Engineer: This site mixes aromatic and aliphatic side chains with exposed backbone, hydroxyls and charges, so a binder has to cover greasy surface without stranding the polar groups beside it. Our target is a bacterial DUF4258 domain-containing protein, and the binder is a 73-residue helical minibinder.

Target sequence: MNLEQVQELVREGKYFYYTHALTEAKKDGVEPEDIIAVILTGEIIEEYPERKRLLIYGRMANNLPLHVVCDYSAESLVIIPTVYIPDRRLWVRFRIRKPLRGEGRK

Starting binder: QLSKADKKFLDSIEKIIIKFAKHSPYAEKIIQKMQKLYNNMLTAGSVSPEQRERMRKLVQELIAIEAKAQAQQ

The two are predicted to dock like this:
């Protein structure tokens, strides 16, 4: 499933948050409307085809970055298992995953 | 601000929605009603007795449709 297909399902209201994902997002001041807006206007920065998942990056109205995982394994519904504000120490410009420092290097 | 009982209820509904959304295309309309009601309760942070009863009826409808589909195979 491509980004346009995911976005169309979301526009139709055919999406579902994991309880934990939305609960944790609210602790960071991220509202459901912020999550939906990022899916609809953002870009794919990583793809996980074996798990049928996409990682979407975008900016919220307050200009903070947001990462939203979209699971398209259910053809009629987009599942949202994970939402977080990316850590600048782990991501170059919040879009490119950094290698773990010291892991496997020496 | 969900109570412990409300959180347990929503967790059980979450599992049902995920299971049937992935495996039951003929139950699509019921699943959509369930996910909309679930999303409303989760985002509001509360579960009313009326919402619990409405969700229970939807689960009963879902089970009935699955049983009919299996009987016709």

Analyst: All structures and binding effects here are computed by a model, and none is measured. The binder's first two helices lie against the target, largely along the stretch from its Tyr15 to Thr19.

Engineer: The starting design is the current lead. Its Lys22 hydrogen-bonds to target Ser73 and rests against that serine and Ala74. What does K22R do?

Analyst: It is predicted to leave binding about the same, so the lysine stays. The candidate's placement on the target is too uncertain to say what the arginine touches.

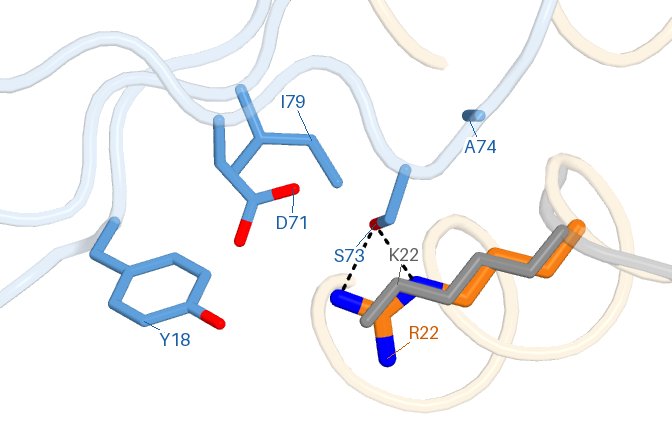
K22R near target Asp71, Ser73 and Ala74, with the old side chain gray, the new one orange and target residues blue. Throughout, dashed lines are the polar contacts of just the one model drawn; the text goes by what most predictions agree on, which may be fewer bonds.

Engineer: On helix 2, binder Asn39 hydrogen-bonds to the backbone of target Tyr15. What about N39V?

Analyst: Predicted binding hardly changes, and the mutation is set aside. Valine gives up the hydrogen bond and lies against target Tyr17 and Pro32, while contacts elsewhere rearrange. The nonpolar gain may offset the polar loss.

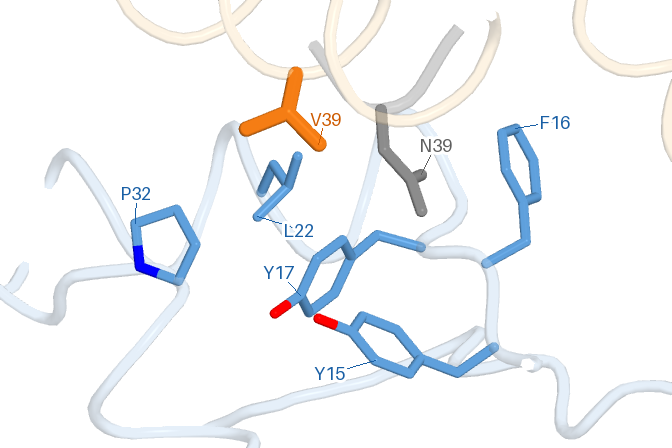
N39V with target Tyr15, Tyr17 and Pro32.

Engineer: Binder Glu14, on helix 1, lies against target Phe16 and Tyr18 and hydrogen-bonds to both the backbone and side chain of Thr19. How does E14D fare?

Analyst: It is predicted to impair binding, so glutamate stays. No reliable arrangement emerges for the complex. Aspartate has the same charge but is a carbon shorter, and may struggle to reach target Thr19.

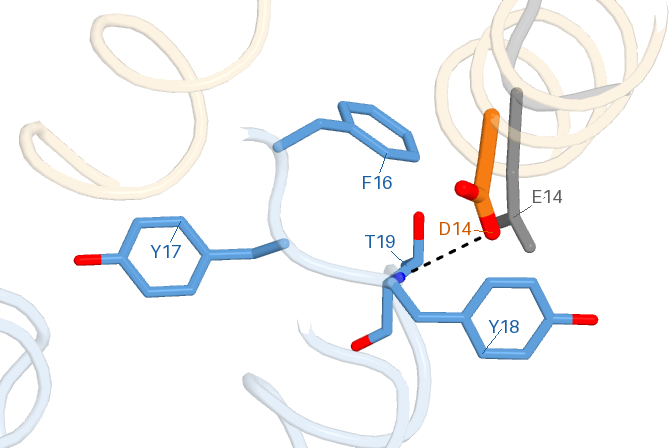
E14D beside target Phe16, Tyr18 and Thr19.

Engineer: Binder Tyr38 sits against target Phe16 and hydrogen-bonds to the backbone of Tyr17 and Thr19, as well as the Thr19 hydroxyl. What happens with Y38M?

Analyst: Little difference in binding is predicted, and tyrosine is retained. Methionine only grazes target Phe16 and Thr19. Other contacts shift, with binder Ala21 meeting target Leu77, for example, which might compensate for the missing hydrogen bonds.

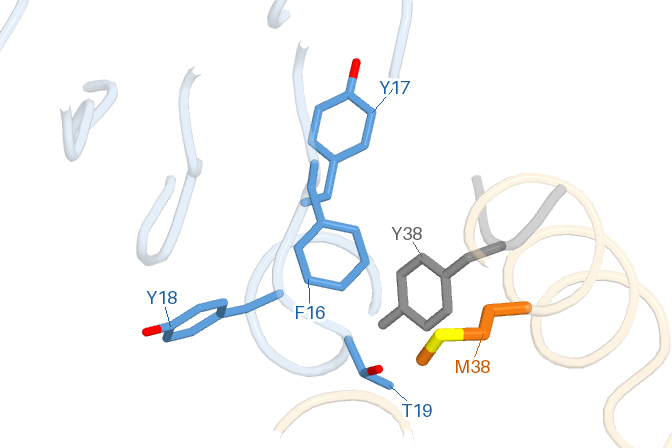
Y38M with target Phe16, Tyr17 and Thr19.

Engineer: Binder Thr43 touches target Pro32, and its backbone hydrogen-bonds to target Lys26. And T43I?

Analyst: That mutation is predicted to improve binding and enters the current lead. Both contacts persist. Isoleucine is branched like threonine but larger and nonpolar, so it probably suits the proline ring better, while the backbone bond needs no particular side chain.

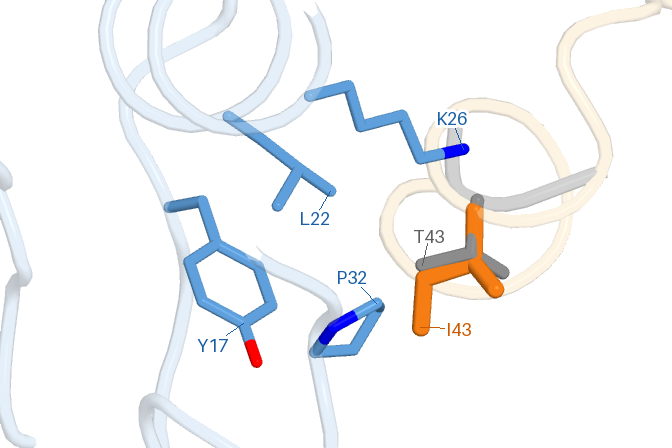
T43I next to target Lys26 and Pro32.

Engineer: With Ile43 in place, binder Glu14 still meets target Phe16, Tyr18 and Thr19. What does E14I give?

Analyst: Binding is predicted to be impaired, so it is dropped. Isoleucine contacts target Phe16, Tyr18 and Ile79 but cannot hydrogen-bond to Thr19. Elsewhere, binder Lys22 loses its bond to target Ser73, and binder Glu28 gains a salt bridge to target Lys14. The gains apparently fail to repay the lost hydrogen bonds.

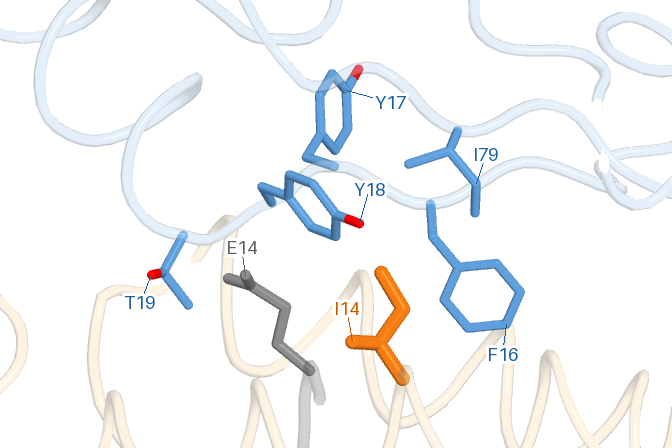
E14I among target Phe16, Tyr18, Thr19 and Ile79.

Engineer: What about E14K, replacing that same partner of target Thr19 with a positive side chain?

Analyst: This candidate is predicted to impair binding severely and is discarded. Its position on the target is uncertain, so any explanation is tentative, but lysine's ammonium group cannot accept hydrogen bonds as glutamate can.

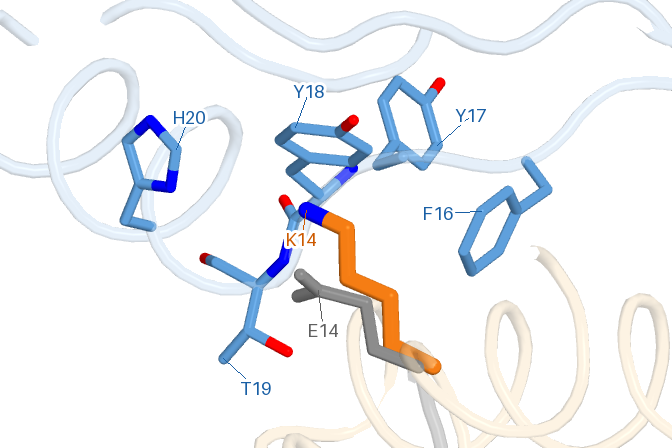
E14K, laid onto the earlier design's pose, with target Phe16, Tyr18 and Thr19.

Engineer: Binder Lys7, on helix 1, only brushes target Thr19. What is the effect of K7N?

Analyst: The model predicts impaired binding, and lysine remains. The complex has no dependable geometry, and so faint an original contact doesn't explain the loss. Asparagine's lower preference for helices is one possibility.

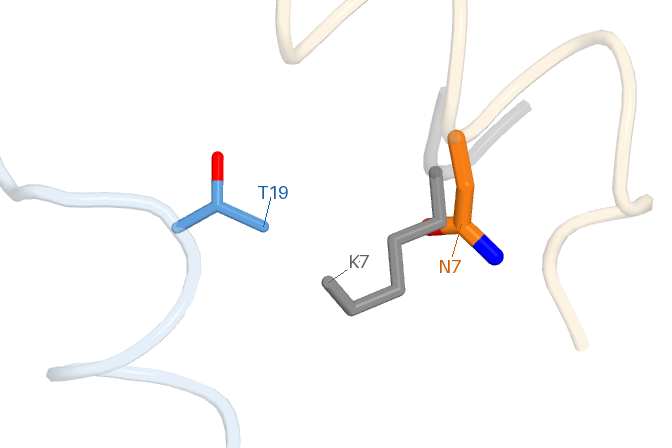
K7N near target Thr19.

Engineer: Take binder Glu14 again, with its aromatic neighbors and hydrogen bonds to target Thr19. How does E14Q compare?

Analyst: Glutamine is predicted to improve binding, and it joins Ile43 in the current lead. It preserves the contacts with target Phe16 and Tyr18 and the hydrogen bonds to Thr19. Unlike aspartate, isoleucine or lysine, it keeps both glutamate's reach and an accepting oxygen, and its neutral amide probably costs less to pull out of water.

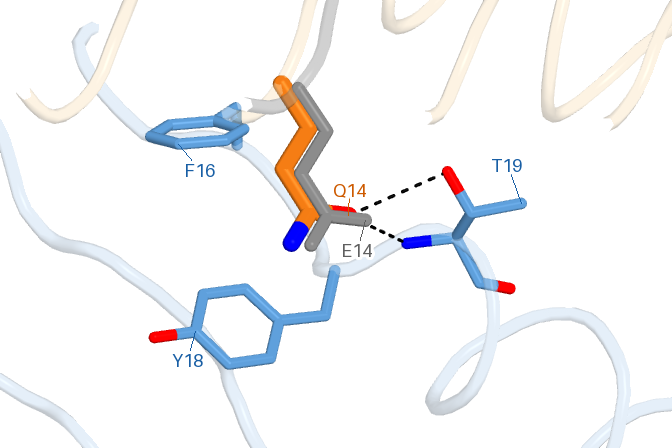
E14Q with target Phe16, Tyr18 and Thr19.

Engineer: Binder Lys36 makes a glancing contact with target Gly13. What does K36R change?

Analyst: Predicted binding is essentially unaffected, so the mutation isn't carried forward. Arginine hydrogen-bonds to the backbone of target Glu12, but at the edge of the interface such a bond may be worth little more than one to water.

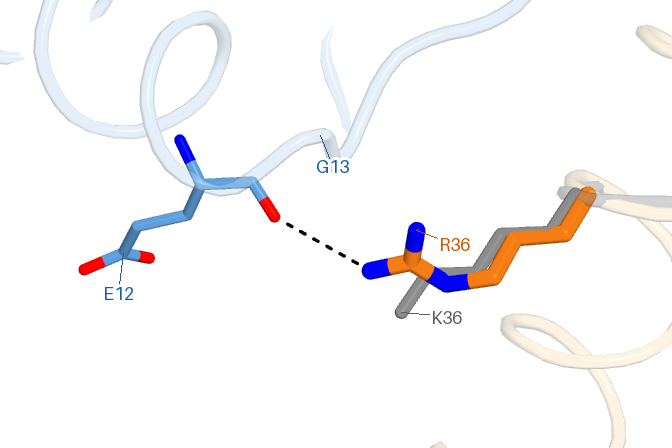
K36R beside target Glu12 and Gly13.

Engineer: Binder Tyr38 lies on target Phe16 and hydrogen-bonds with Tyr17 and Thr19. How about Y38W?

Analyst: Tryptophan is predicted to impair binding sharply, so tyrosine stays. The new ring touches target Phe16 and Thr19 without the hydrogen bonds. Methionine also lacked them and was tolerated, though in an earlier design, so the rigid bulk of tryptophan is the likelier problem.

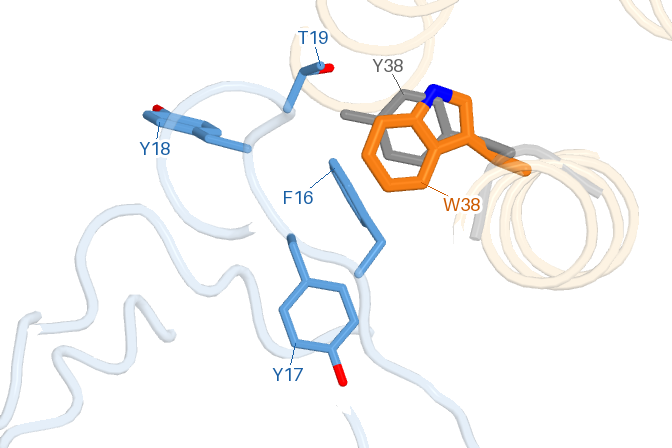
Y38W against target Phe16, Tyr17 and Thr19.

Engineer: In the current lead, binder Lys22 hydrogen-bonds to target Ser73 and touches Ala74. What does K22R do in this setting?

Analyst: Here it is predicted to improve binding, and it is adopted. Arginine keeps the bond to target Ser73 and forms a salt bridge with Asp71, which seems to outweigh approaching the target's positive Arg53. The same mutation made no difference before Ile43 and Gln14 arrived. Together they may settle the binder enough for arginine to find its partner.

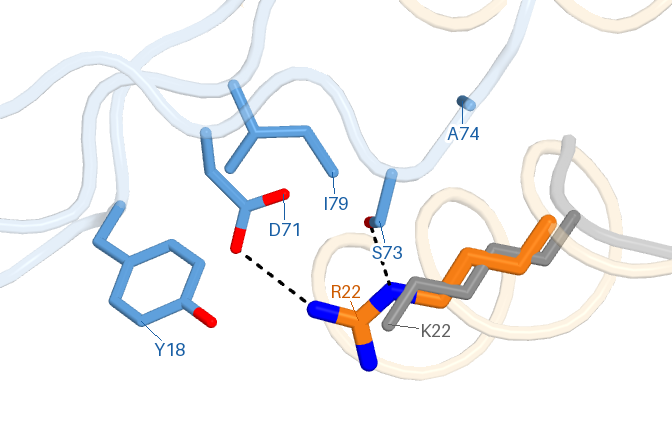
K22R with target Asp71, Ser73 and Ala74.

Engineer: Binder Glu28, on helix 2, rests against target Ser76. What comes of E28R?

Analyst: Impaired binding is predicted, and glutamate is kept. Arginine still touches target Ser76, so that contact doesn't account for it. Target Lys14 is nearby and may repel the new positive charge.

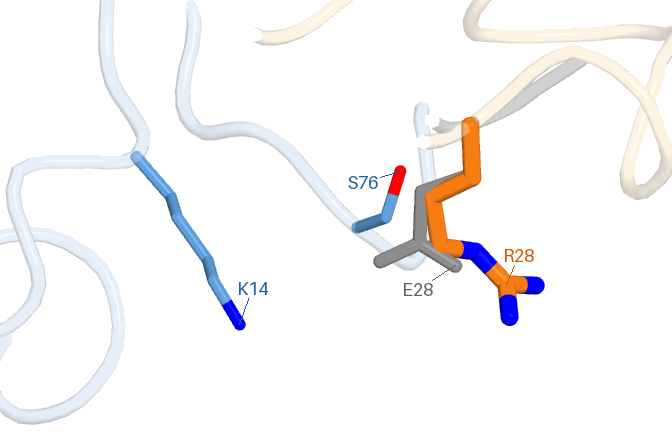
E28R near target Lys14 and Ser76.

Engineer: And E28D, at that same contact with target Ser76?

Analyst: It is predicted to bind about as well as the current lead, which stays unchanged. Aspartate hydrogen-bonds to target Ser76. Taken with the arginine result, this suggests that charge matters more here than exact length.

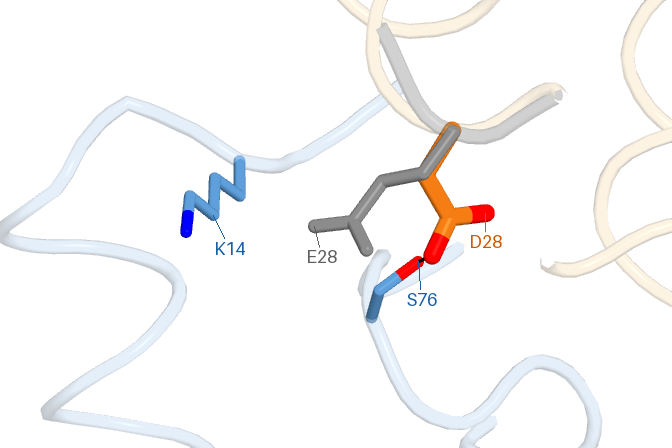
E28D near target Lys14 and Ser76.

Engineer: Binder Leu42 nestles against Thr19 and Leu22 in a target helix. What does L42S do?

Analyst: It is predicted to impair binding greatly, so leucine remains. Serine scarcely reaches either residue, and binder Asp11 and Gln14 lose their hydrogen bonds to the side chain of target Thr19. Leucine probably both covers this patch and steadies the polar contacts around it.

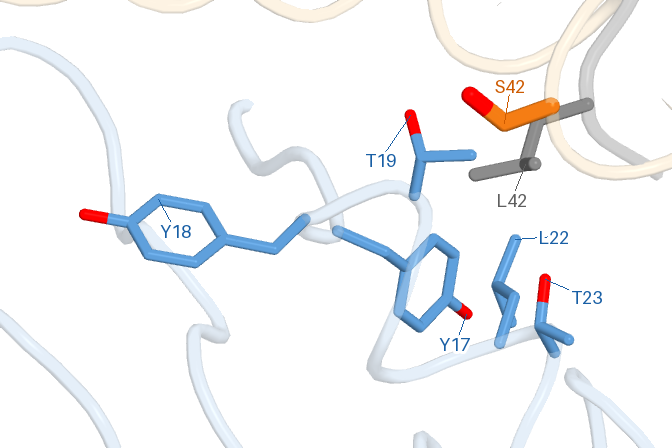
L42S with target Thr19 and Leu22.

Engineer: Binder Ile17, on helix 1, leans on target Phe16. What about I17L?

Analyst: The change is predicted to improve binding and becomes part of the current lead. Leucine still meets target Phe16. Binder Ala21 now touches target Leu77 and binder Asn39 bonds to the backbone of target Tyr17, while binder Gln14 and Gln35 lose contact with target Phe16 and Leu77, respectively. Moving the branch point may let both helices seat better.

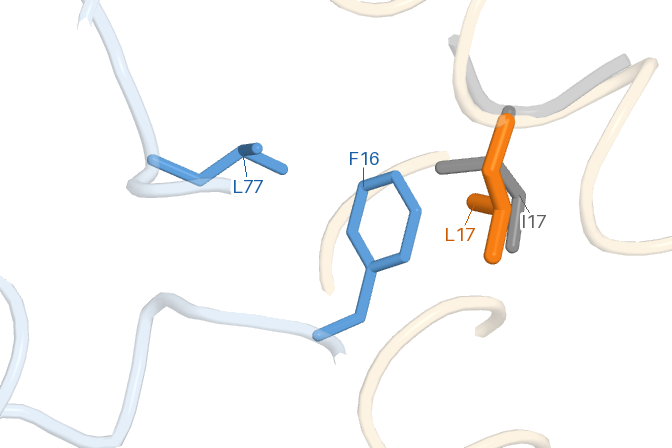
I17L with target Phe16 and Leu77.

Engineer: Which design is best overall?

Analyst: The one carrying T43I, E14Q, K22R and I17L. It is predicted to bind far better than the start, with a confidently modelled interface.

Final binder: QLSKADKKFLDSIQKILIKFARHSPYAEKIIQKMQKLYNNMLIAGSVSPEQRERMRKLVQELIAIEAKAQAQQ

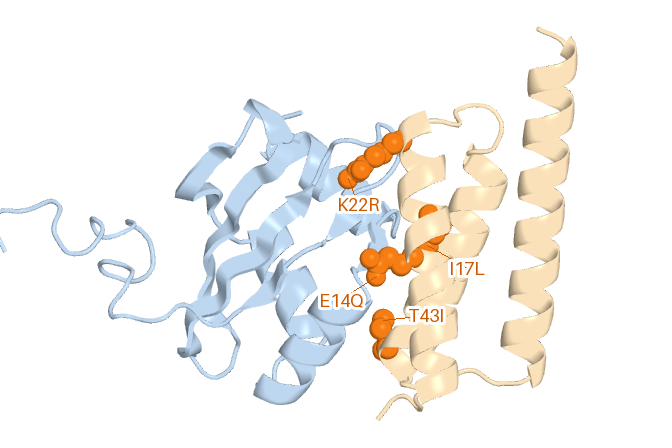
The whole final complex, with the target pale blue, the binder pale orange and side chains that differ from the start as orange spheres.

Engineer: So what does this target want from a binder?

Analyst: Around target Thr19, the predictions favor glutamine at binder position 14 for hydrogen bonding and leucine at 42 for nonpolar cover. They favor leucine at 17 against target Phe16, isoleucine at 43 against target Pro32 and, with Gln14 and Ile43 present, arginine at 22 reaching target Asp71. Binder Gln35, Tyr38 and Asn39 bond to the target's exposed backbone, although methionine at 38 and valine at 39 are each tolerated in the starting design. Either acidic residue suits 28. In the binder, the predictions argue against a shorter, nonpolar or positive side chain at 14, tryptophan at 38, serine at 42, arginine at 28 and asparagine at 7.